# Fitting a nanobody to a charged and nonpolar surface on a DUF3303 protein

A surface that mixes acidic, basic and nonpolar side chains poses a chemical problem. A binder must strip water from all three, and any charged group it buries needs a new partner. Here the surface belonged to a DUF3303 domain-containing protein from Mesorhizobium, and the binder was a 121-residue nanobody. All structures and binding outcomes below were predicted by computation, and none was measured.

Target sequence: MLFFVIEDFRGCDRKEIYRRFRDRGRLKPDQLIVHHSWIAGDMSRCFLLVEADDVTLLQRWVIEWADLVEFEIVPVATSKDMVAALAGHL

Starting nanobody: QVQLVESGGGSVQAGGSLRLSCAASGYPFGDLKIAWFRQAPGKGDERVAVIVIINGRSNYADSVKGRFTISQDNAKNTVYLQMNSLKPEDTALYYCASLSLKSLTKGYPNWGQGTQVTVSS

Modelled complex:
Amino acid sequence: MLFFVIEDFRGCDRKEIYRRFRDRGRLKPDQLIVHHSWIAGDMSRCFLLVEADDVTLLQRWVIEWADLVEFEIVPVATSKDMVAALAGHL
Amino acid sequence: QVQLVESGGGSVQAGGSLRLSCAASGYPFGDLKIAWFRQAPGKGDERVAVIVIINGRSNYADSVKGRFTISQDNAKNTVYLQMNSLKPEDTALYYCASLSLKSLTKGYPNWGQGTQVTVSS
């Protein structure tokens, strides 16, 4: 199952975010796979495409960062997979 | 639906201390992130402290680091803001807000009514 994750650093202490990441890594479950990660050009946000079998893996990740980072999590499918799932219903 | 009730505001002289309380109900306490915000006249909202209830991780605004301490009492479903070495600049309406960590959206959908803190010189 795919998720688009938006990490919002605006109004956050970015030095503390960097230090935790440097010292402890991403702090994610091994079963949560990061396919792609993009940092906004102004460094205000990070956008990630992640894969997990269920949303509770995302929650295990969020609790390690929620004091520093504002999260938005959007379940997604590729456009191809969405079209295939809707075949015969359009 | 989370309900939040603040208490503990009042007037104090500079250098004094106050403890604010935020009692939460209507949702599993351990699933919440709770933050204290303040709004001073002519200024926007400032998040002064935040705590993630399940693991106790917390963070502070630079303006209050070393003076304010956020804490929790899980038996009472309550978050505290201990405010020490208070300054006139700390005068504001203080209110707590919560987000369920099971929510997929950011922001704080639930807010208390606020409690006034006044620090005189």
């Amino acid at each position: 199952m795919l998720f688009f994750v938006i990490e919002d650093f605006r109004g956050c202490d970015r030095k503390e975010i960097y230090r935790r990441f440097r010292d402890r890594g991403r702090l994610k479950p091994d079963q949560l796979i990061v396919h792609h990660s993009w940092i906004a050009g102004d460094m205000s946000r990070c956008f990630l495409l992640v894969e997990a079998d269920d949303v509770t893996l995302l929650q295990r990740w969020v609790i390690e960062w929620a004091d520093l980072v504002e999260f938005e999590i959007v379940p997604v499918a590729t456009s191809k997979d969405m079209v295939a799932a809707l075949a015969g219903h359009l | 639906q989370v309900q939040l009730v603040e208490s503990g505001g009042g007037s104090v002289q500079a250098g004094g201390s106050l403890r604010l309380s935020c009692a939460a109900s209507g949702y599993p306490f351990g699933d919440l992130k709770i933050a204290w915000f303040r709004q001073a006249p002519g200024k926007g909202d400032e998040r002064v402290a935040v705590i993630v209830i399940i693991n106790g991780r917390s963070n502070y605004a630079d303006s209050v680091k070393g003076r304010f301490t956020i804490s929790q009492d899980n038996a009472k479903n309550t978050v505290y803001l201990q405010m020490n070495s208070l300054k006139p600049e700390d005068t504001a309406l203080y209110y707590c807000a919560s987000l369920s960590l099971k929510s997929l959206t950011k922001g704080y959908p639930n807010w208390g009514q606020g409690t006034q803190v006044t620090v005189s010189s």

Numbering runs sequentially along each chain, without an antibody scheme. In the starting model, the binder's CDR2 loop lay against target residues I63 to L68, its K33 and R47 paired with target E70, and its CDR3 loop met the strand containing target F71 and I73. Each variant was built on, and compared with, the best design so far, called the parent. Changes always refer to the binder.

## 1. K102N/L104D

Our calculations indicated that K102N/L104D strongly disfavored complex formation, leaving no reliable pose. In the parent's CDR3, K102 only grazed target Q59, while L104 rested against target I73 and P75 and made a backbone hydrogen bond with I73. Placing a carboxylate on that nonpolar patch was plausibly costly, although the two changes were not separated.

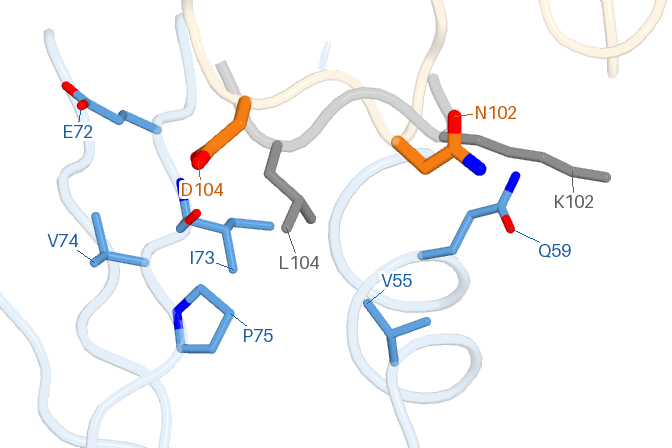
K102N/L104D laid onto the parent's pose near target Q59, I73 and P75, with old side chains gray, new ones orange and target residues blue. These views use one predicted model apiece and draw its polar contacts as dashes; a bond that most other predictions lack is treated as absent in the text.

## 2. R57Y

Variant R57Y was predicted to lower affinity sharply, and it could not be placed with confidence. R57, in CDR2, had formed a salt bridge with target E64 and leaned on D67, despite the like charges of R20 and R24 nearby. Losing the bridge may have mattered, but there were no trustworthy new contacts to examine.

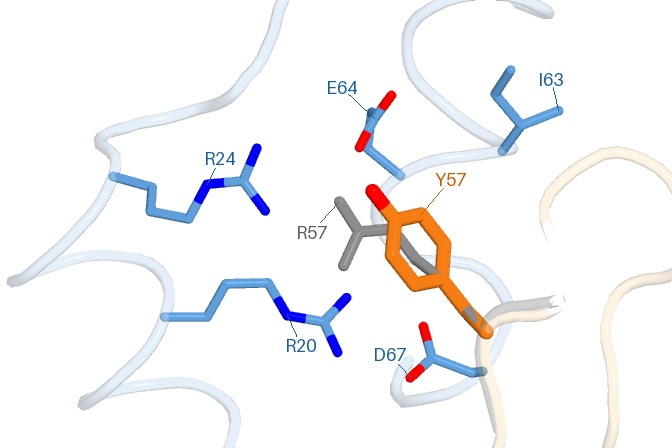
R57Y laid onto the parent's pose beside target R20, R24, E64 and D67.

## 3. Y108D

In the presence of Y108D, modelled binding appeared greatly diminished, with no dependable pose. Y108, in CDR3, had only brushed target E70. Aspartate might have repelled that acid, or the loop might have needed the ring for its shape.

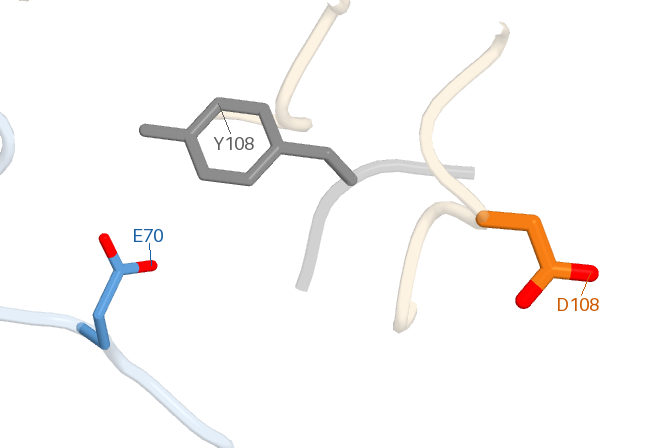
Y108D laid onto the parent's pose near target E70.

## 4. L104F

For L104F, the computed consequence was a gain in binding. Phenylalanine kept the backbone hydrogen bond to target I73 and lay against V55 and I73, where leucine had met I73 and P75. The broader ring probably covered this nonpolar patch better. L104F was carried forward.

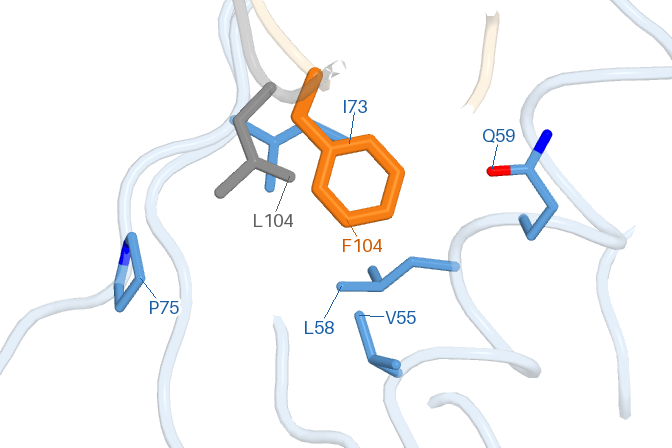
L104F among target V55, I73 and P75.

## 5. R57E

Our calculations indicated that R57E disfavored complex formation. Glutamate formed salt bridges with target R20 and R24, but gave up the bridge to E64 and sat close to the negative D67. With both signs of charge around this position, reversing the charge apparently traded one repulsion for another. The parent stood.

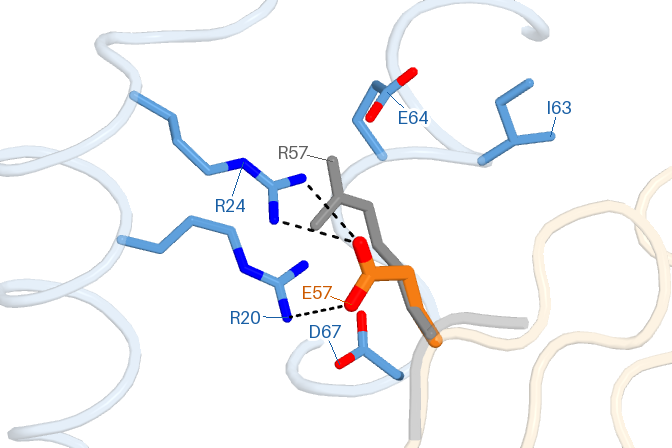
R57E among target R20, R24, E64 and D67.

## 6. R57Y/L99H

Variant R57Y/L99H was predicted to enhance affinity. Y57 lay against target R20, E64 and D67 and hydrogen-bonded to R24 and E64, chemistry open to a neutral side chain whose hydroxyl can both donate and accept. Position 99, in CDR3, made no lasting target contact before or after. Elsewhere, binder F104 added target F3 and P75 to its contacts, and binder K65 lost a salt bridge with target D13.

Tyrosine had fared badly in variant 2, which lacked both H99 and F104, so it could not take the credit alone. Both changes joined L104F in the new parent.

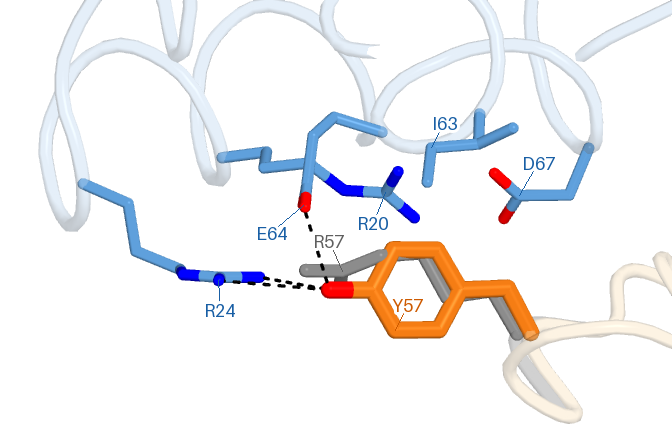
R57Y among target R20, R24, E64 and D67.

## 7. L101M/F104I

With L101M/F104I, modelled binding appeared much diminished. M101, in CDR3, settled against target I63 and A66, which leucine had only skimmed. I104 held on to target I73 but lost F3, V55 and P75. The shrunken coverage was a likely cause, though neither change was tried alone.

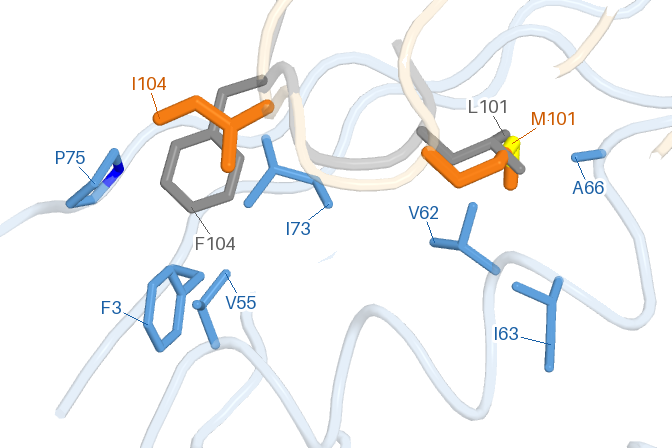
L101M/F104I near target F3, V55, I63, A66, I73 and P75.

## 8. F104L

The computed consequence of F104L was a loss. Leucine retained target I73 and P75 but did not reach F3 or V55, which supported the case for the ring. A backbone hydrogen bond from binder K106 to target F71 and the K65 bridge to target D13 returned without making up the difference.

This sequence differed from variant 2 only by L99H, yet it had a defined pose. That suggested H99 helped indirectly when tyrosine occupied position 57.

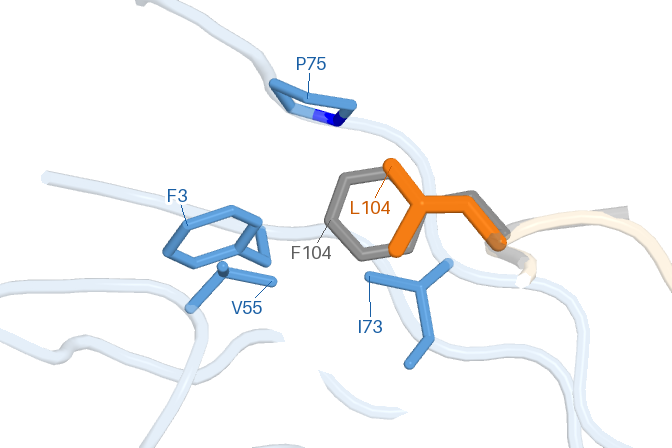
F104L beside target F3, V55, I73 and P75.

## 9. F104R/K106Y

Our calculations indicated that F104R/K106Y strongly disfavored complex formation, and no credible pose emerged. The pair replaced the ring on the nonpolar patch with a charge and removed the CDR3 lysine that bridged to target D8 and lay along E70. Either could have been responsible.

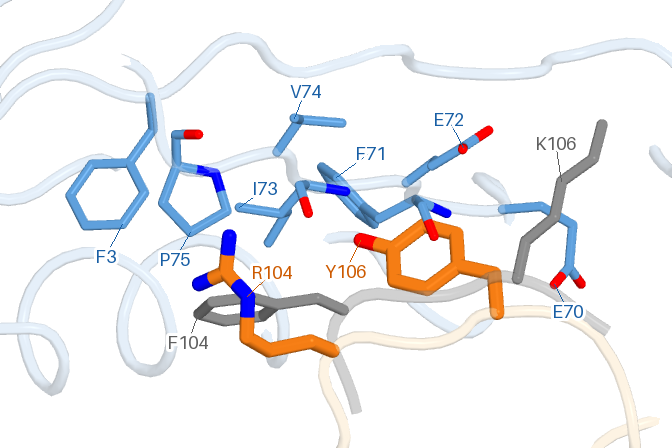
F104R/K106Y laid onto the parent's pose near target F3, E70, I73 and P75.

## 10. F104Y/Y108N

Variant F104Y/Y108N was predicted to lower affinity substantially. Y104 kept target V55 and I73 but lost F3 and P75, while N108 lost the faint contact with target E70. The added hydroxyl may have suited the nonpolar patch poorly, but its effect could not be separated from the removal of Y108.

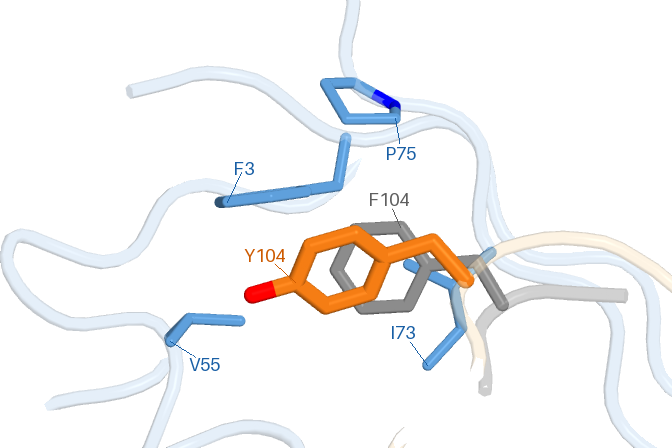
F104Y beside target F3, V55, I73 and P75.

## 11. F104W/K106Y

In the presence of F104W/K106Y, modelled binding appeared far weaker. Tryptophan preserved the contacts that phenylalanine had made. Y106 lay against target D8 and E70 but could not form lysine's salt bridge with D8. This pointed toward position 106, although a cost from the bulkier tryptophan remained possible.

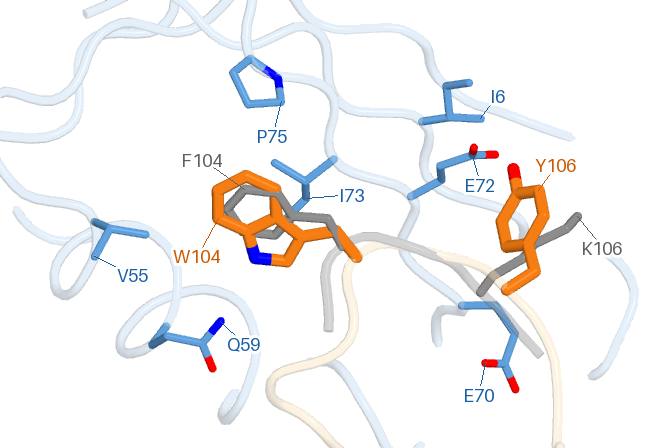
F104W/K106Y near target V55, E70, I73 and P75.

## 12. F104R

For F104R alone, the computed consequence was a large loss. Arginine kept the backbone hydrogen bond and touched target I73 and P75, but not F3 or V55. Leucine had made the same contacts at a smaller cost, so the extra penalty probably came from holding a charge against nonpolar surface.

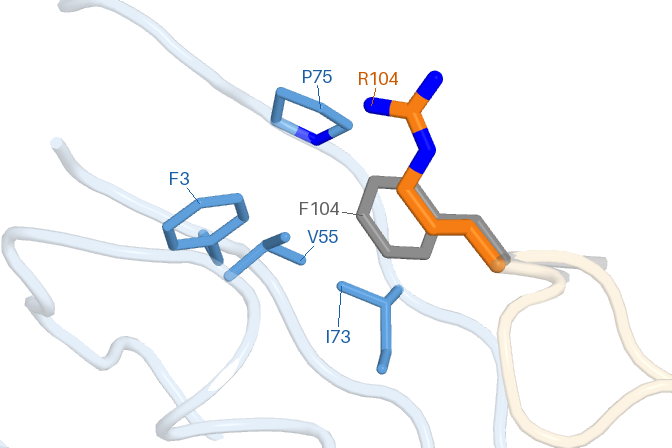
F104R beside target F3, V55, I73 and P75.

## 13. V52P

Our calculations indicated that V52P strongly disfavored complex formation. Proline still touched target A66 and D67, as valine had, but its CDR2 neighbors suffered. Y57 lost its hold on target E64, and N59 lost its hydrogen bond to target D67. Proline restricts the backbone and lacks an amide hydrogen, so it may have distorted the loop.

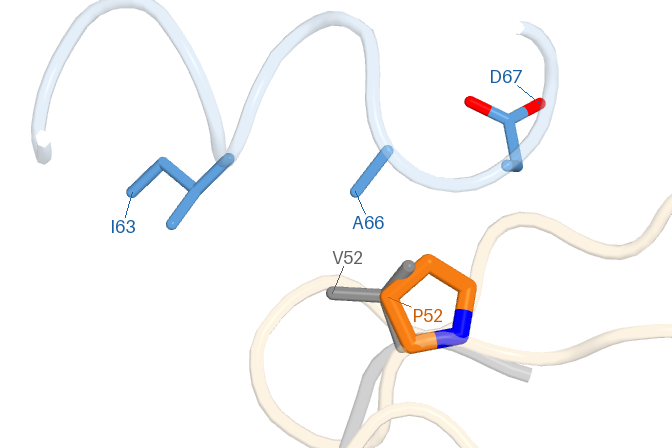
V52P beside target I63, A66 and D67.

## 14. Y108P

Variant Y108P was predicted to reduce affinity greatly. Proline made no persistent target contact. Binder K106 shifted from target E70 to E72, and binder L101 moved against target A66. Losing tyrosine's slight contact with E70 hardly explained so large an effect, and a reshaped CDR3 seemed more likely.

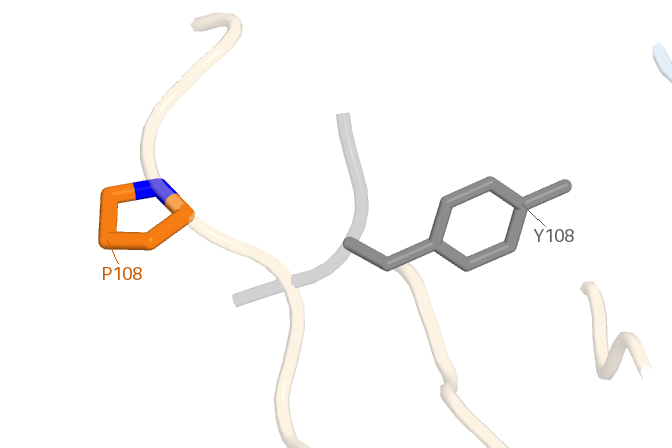
Y108P with the old binder laid onto the new pose, and no target residue close enough to be drawn.

## 15. K33V/S58G

With K33V/S58G, modelled binding appeared severely diminished. K33, in CDR1, had rested against target A66, hydrogen-bonded to its backbone and formed a salt bridge with E70. The short, nonpolar valine merely grazed A66. Position 58, in CDR2, stayed marginal to target D67, so lysine was the likelier loss, although glycine could also have loosened the loop.

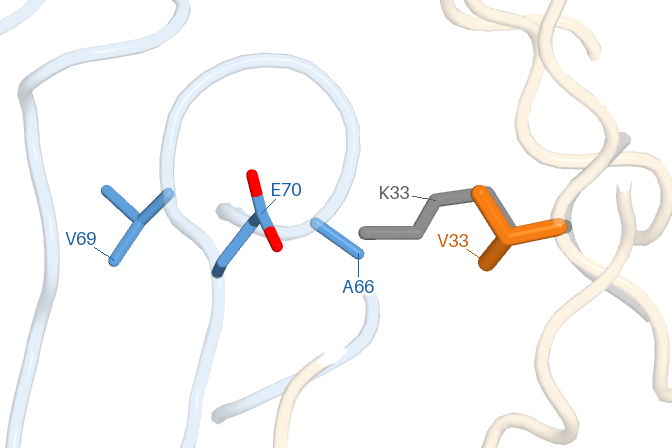
K33V near target A66, V69 and E70.

## 16. K33Q

The computed consequence of K33Q was a large loss, with no convincing pose. Glutamine can donate hydrogen bonds, but it is shorter than lysine and cannot form a salt bridge with target E70. This single change suggested that polarity without lysine's charge and reach was insufficient.

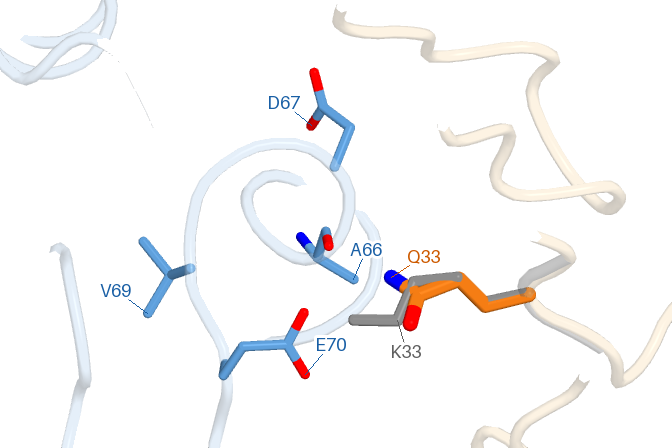
K33Q laid onto the parent's pose near target A66, D67 and E70.

## 17. V50I

Our calculations indicated that V50I strongly disfavored complex formation. V50, in CDR2, had sat firmly against target D67, whereas isoleucine only skimmed A66 and D67. Binder N59 also lost its hydrogen bond to D67. One extra methylene group may have been enough to unseat a close fit.

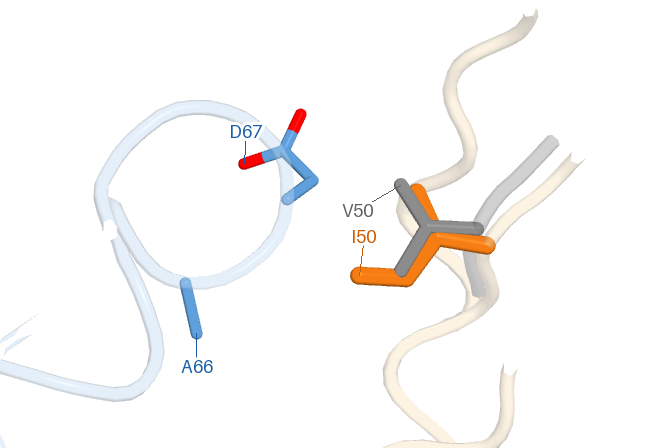
V50I beside target A66 and D67.

## 18. Y108K

Variant Y108K was predicted to weaken binding greatly. Despite its complementary charge, lysine made no stable contact with target E70, which tyrosine had brushed. Binder F104 also slipped away from target F3 and P75, consistent with Y108 supporting the shape of CDR3.

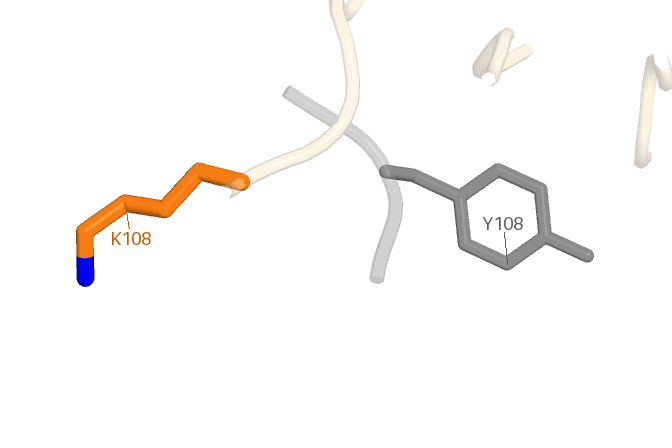
Y108K with the old binder laid onto the new pose, and no target residue near enough to be drawn.

## 19. F104E/Y108R

In the presence of F104E/Y108R, modelled binding appeared drastically diminished, and the pose was uncertain. Charges replaced both the ring covering the target's nonpolar patch and the tyrosine near target E70. Earlier variants suggested that either change could be harmful, but their shares were unknown.

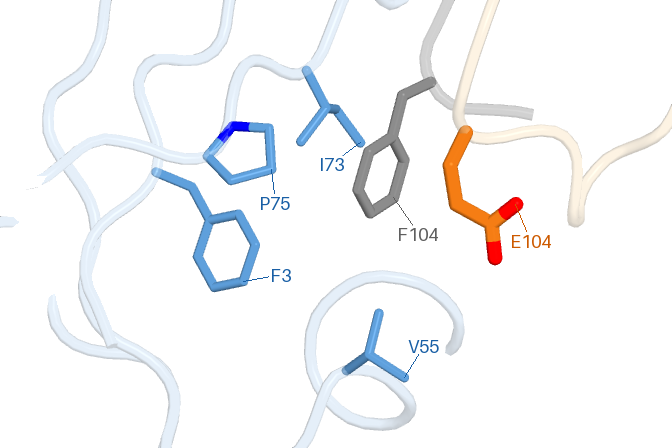
F104E laid onto the parent's pose beside target F3, V55, I73 and P75.

## What the target wants from a binder

The best design was variant 6, which carried R57Y/L99H/L104F relative to the start. Its predicted binding was far better than the starting nanobody's, and its interface was modelled with moderate confidence.

Final nanobody: QVQLVESGGGSVQAGGSLRLSCAASGYPFGDLKIAWFRQAPGKGDERVAVIVIINGYSNYADSVKGRFTISQDNAKNTVYLQMNSLKPEDTALYYCASHSLKSFTKGYPNWGQGTQVTVSS

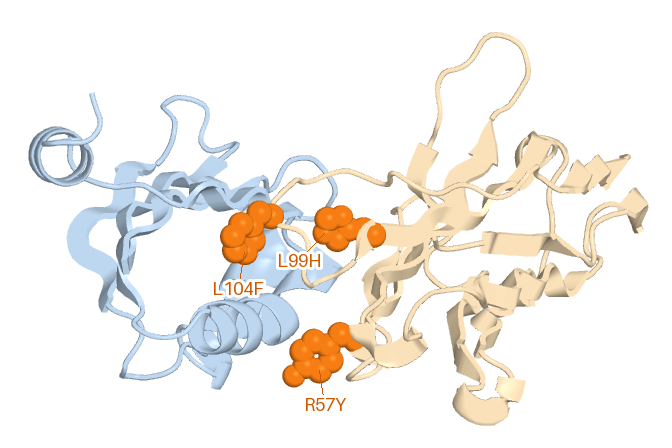
The whole final complex, with the target pale blue, the binder pale orange and the side chains that differ from the start as orange spheres.

The predictions favored phenylalanine at binder position 104, covering target F3, V55, I73 and P75 while its backbone bonded to I73. They favored lysine at 33 for target A66 and E70 and, less certainly, lysine at 106 for target D8. Among the mixed charges of target R20, R24, E64 and D67, they favored a neutral, hydrogen-bonding tyrosine at 57, but only in designs that also carried H99.

Compact valines at binder positions 50 and 52 suited the surface around target A66 and D67, and tyrosine was preferred at 108 despite its slight contact. Binder R47, I54, N55 and N59 also carried the modelled interface but were never varied.

The predictions argued against a charge or a smaller side chain at 104, neutralizing K33, extra bulk at 50, proline at 52 and every replacement tried for Y108.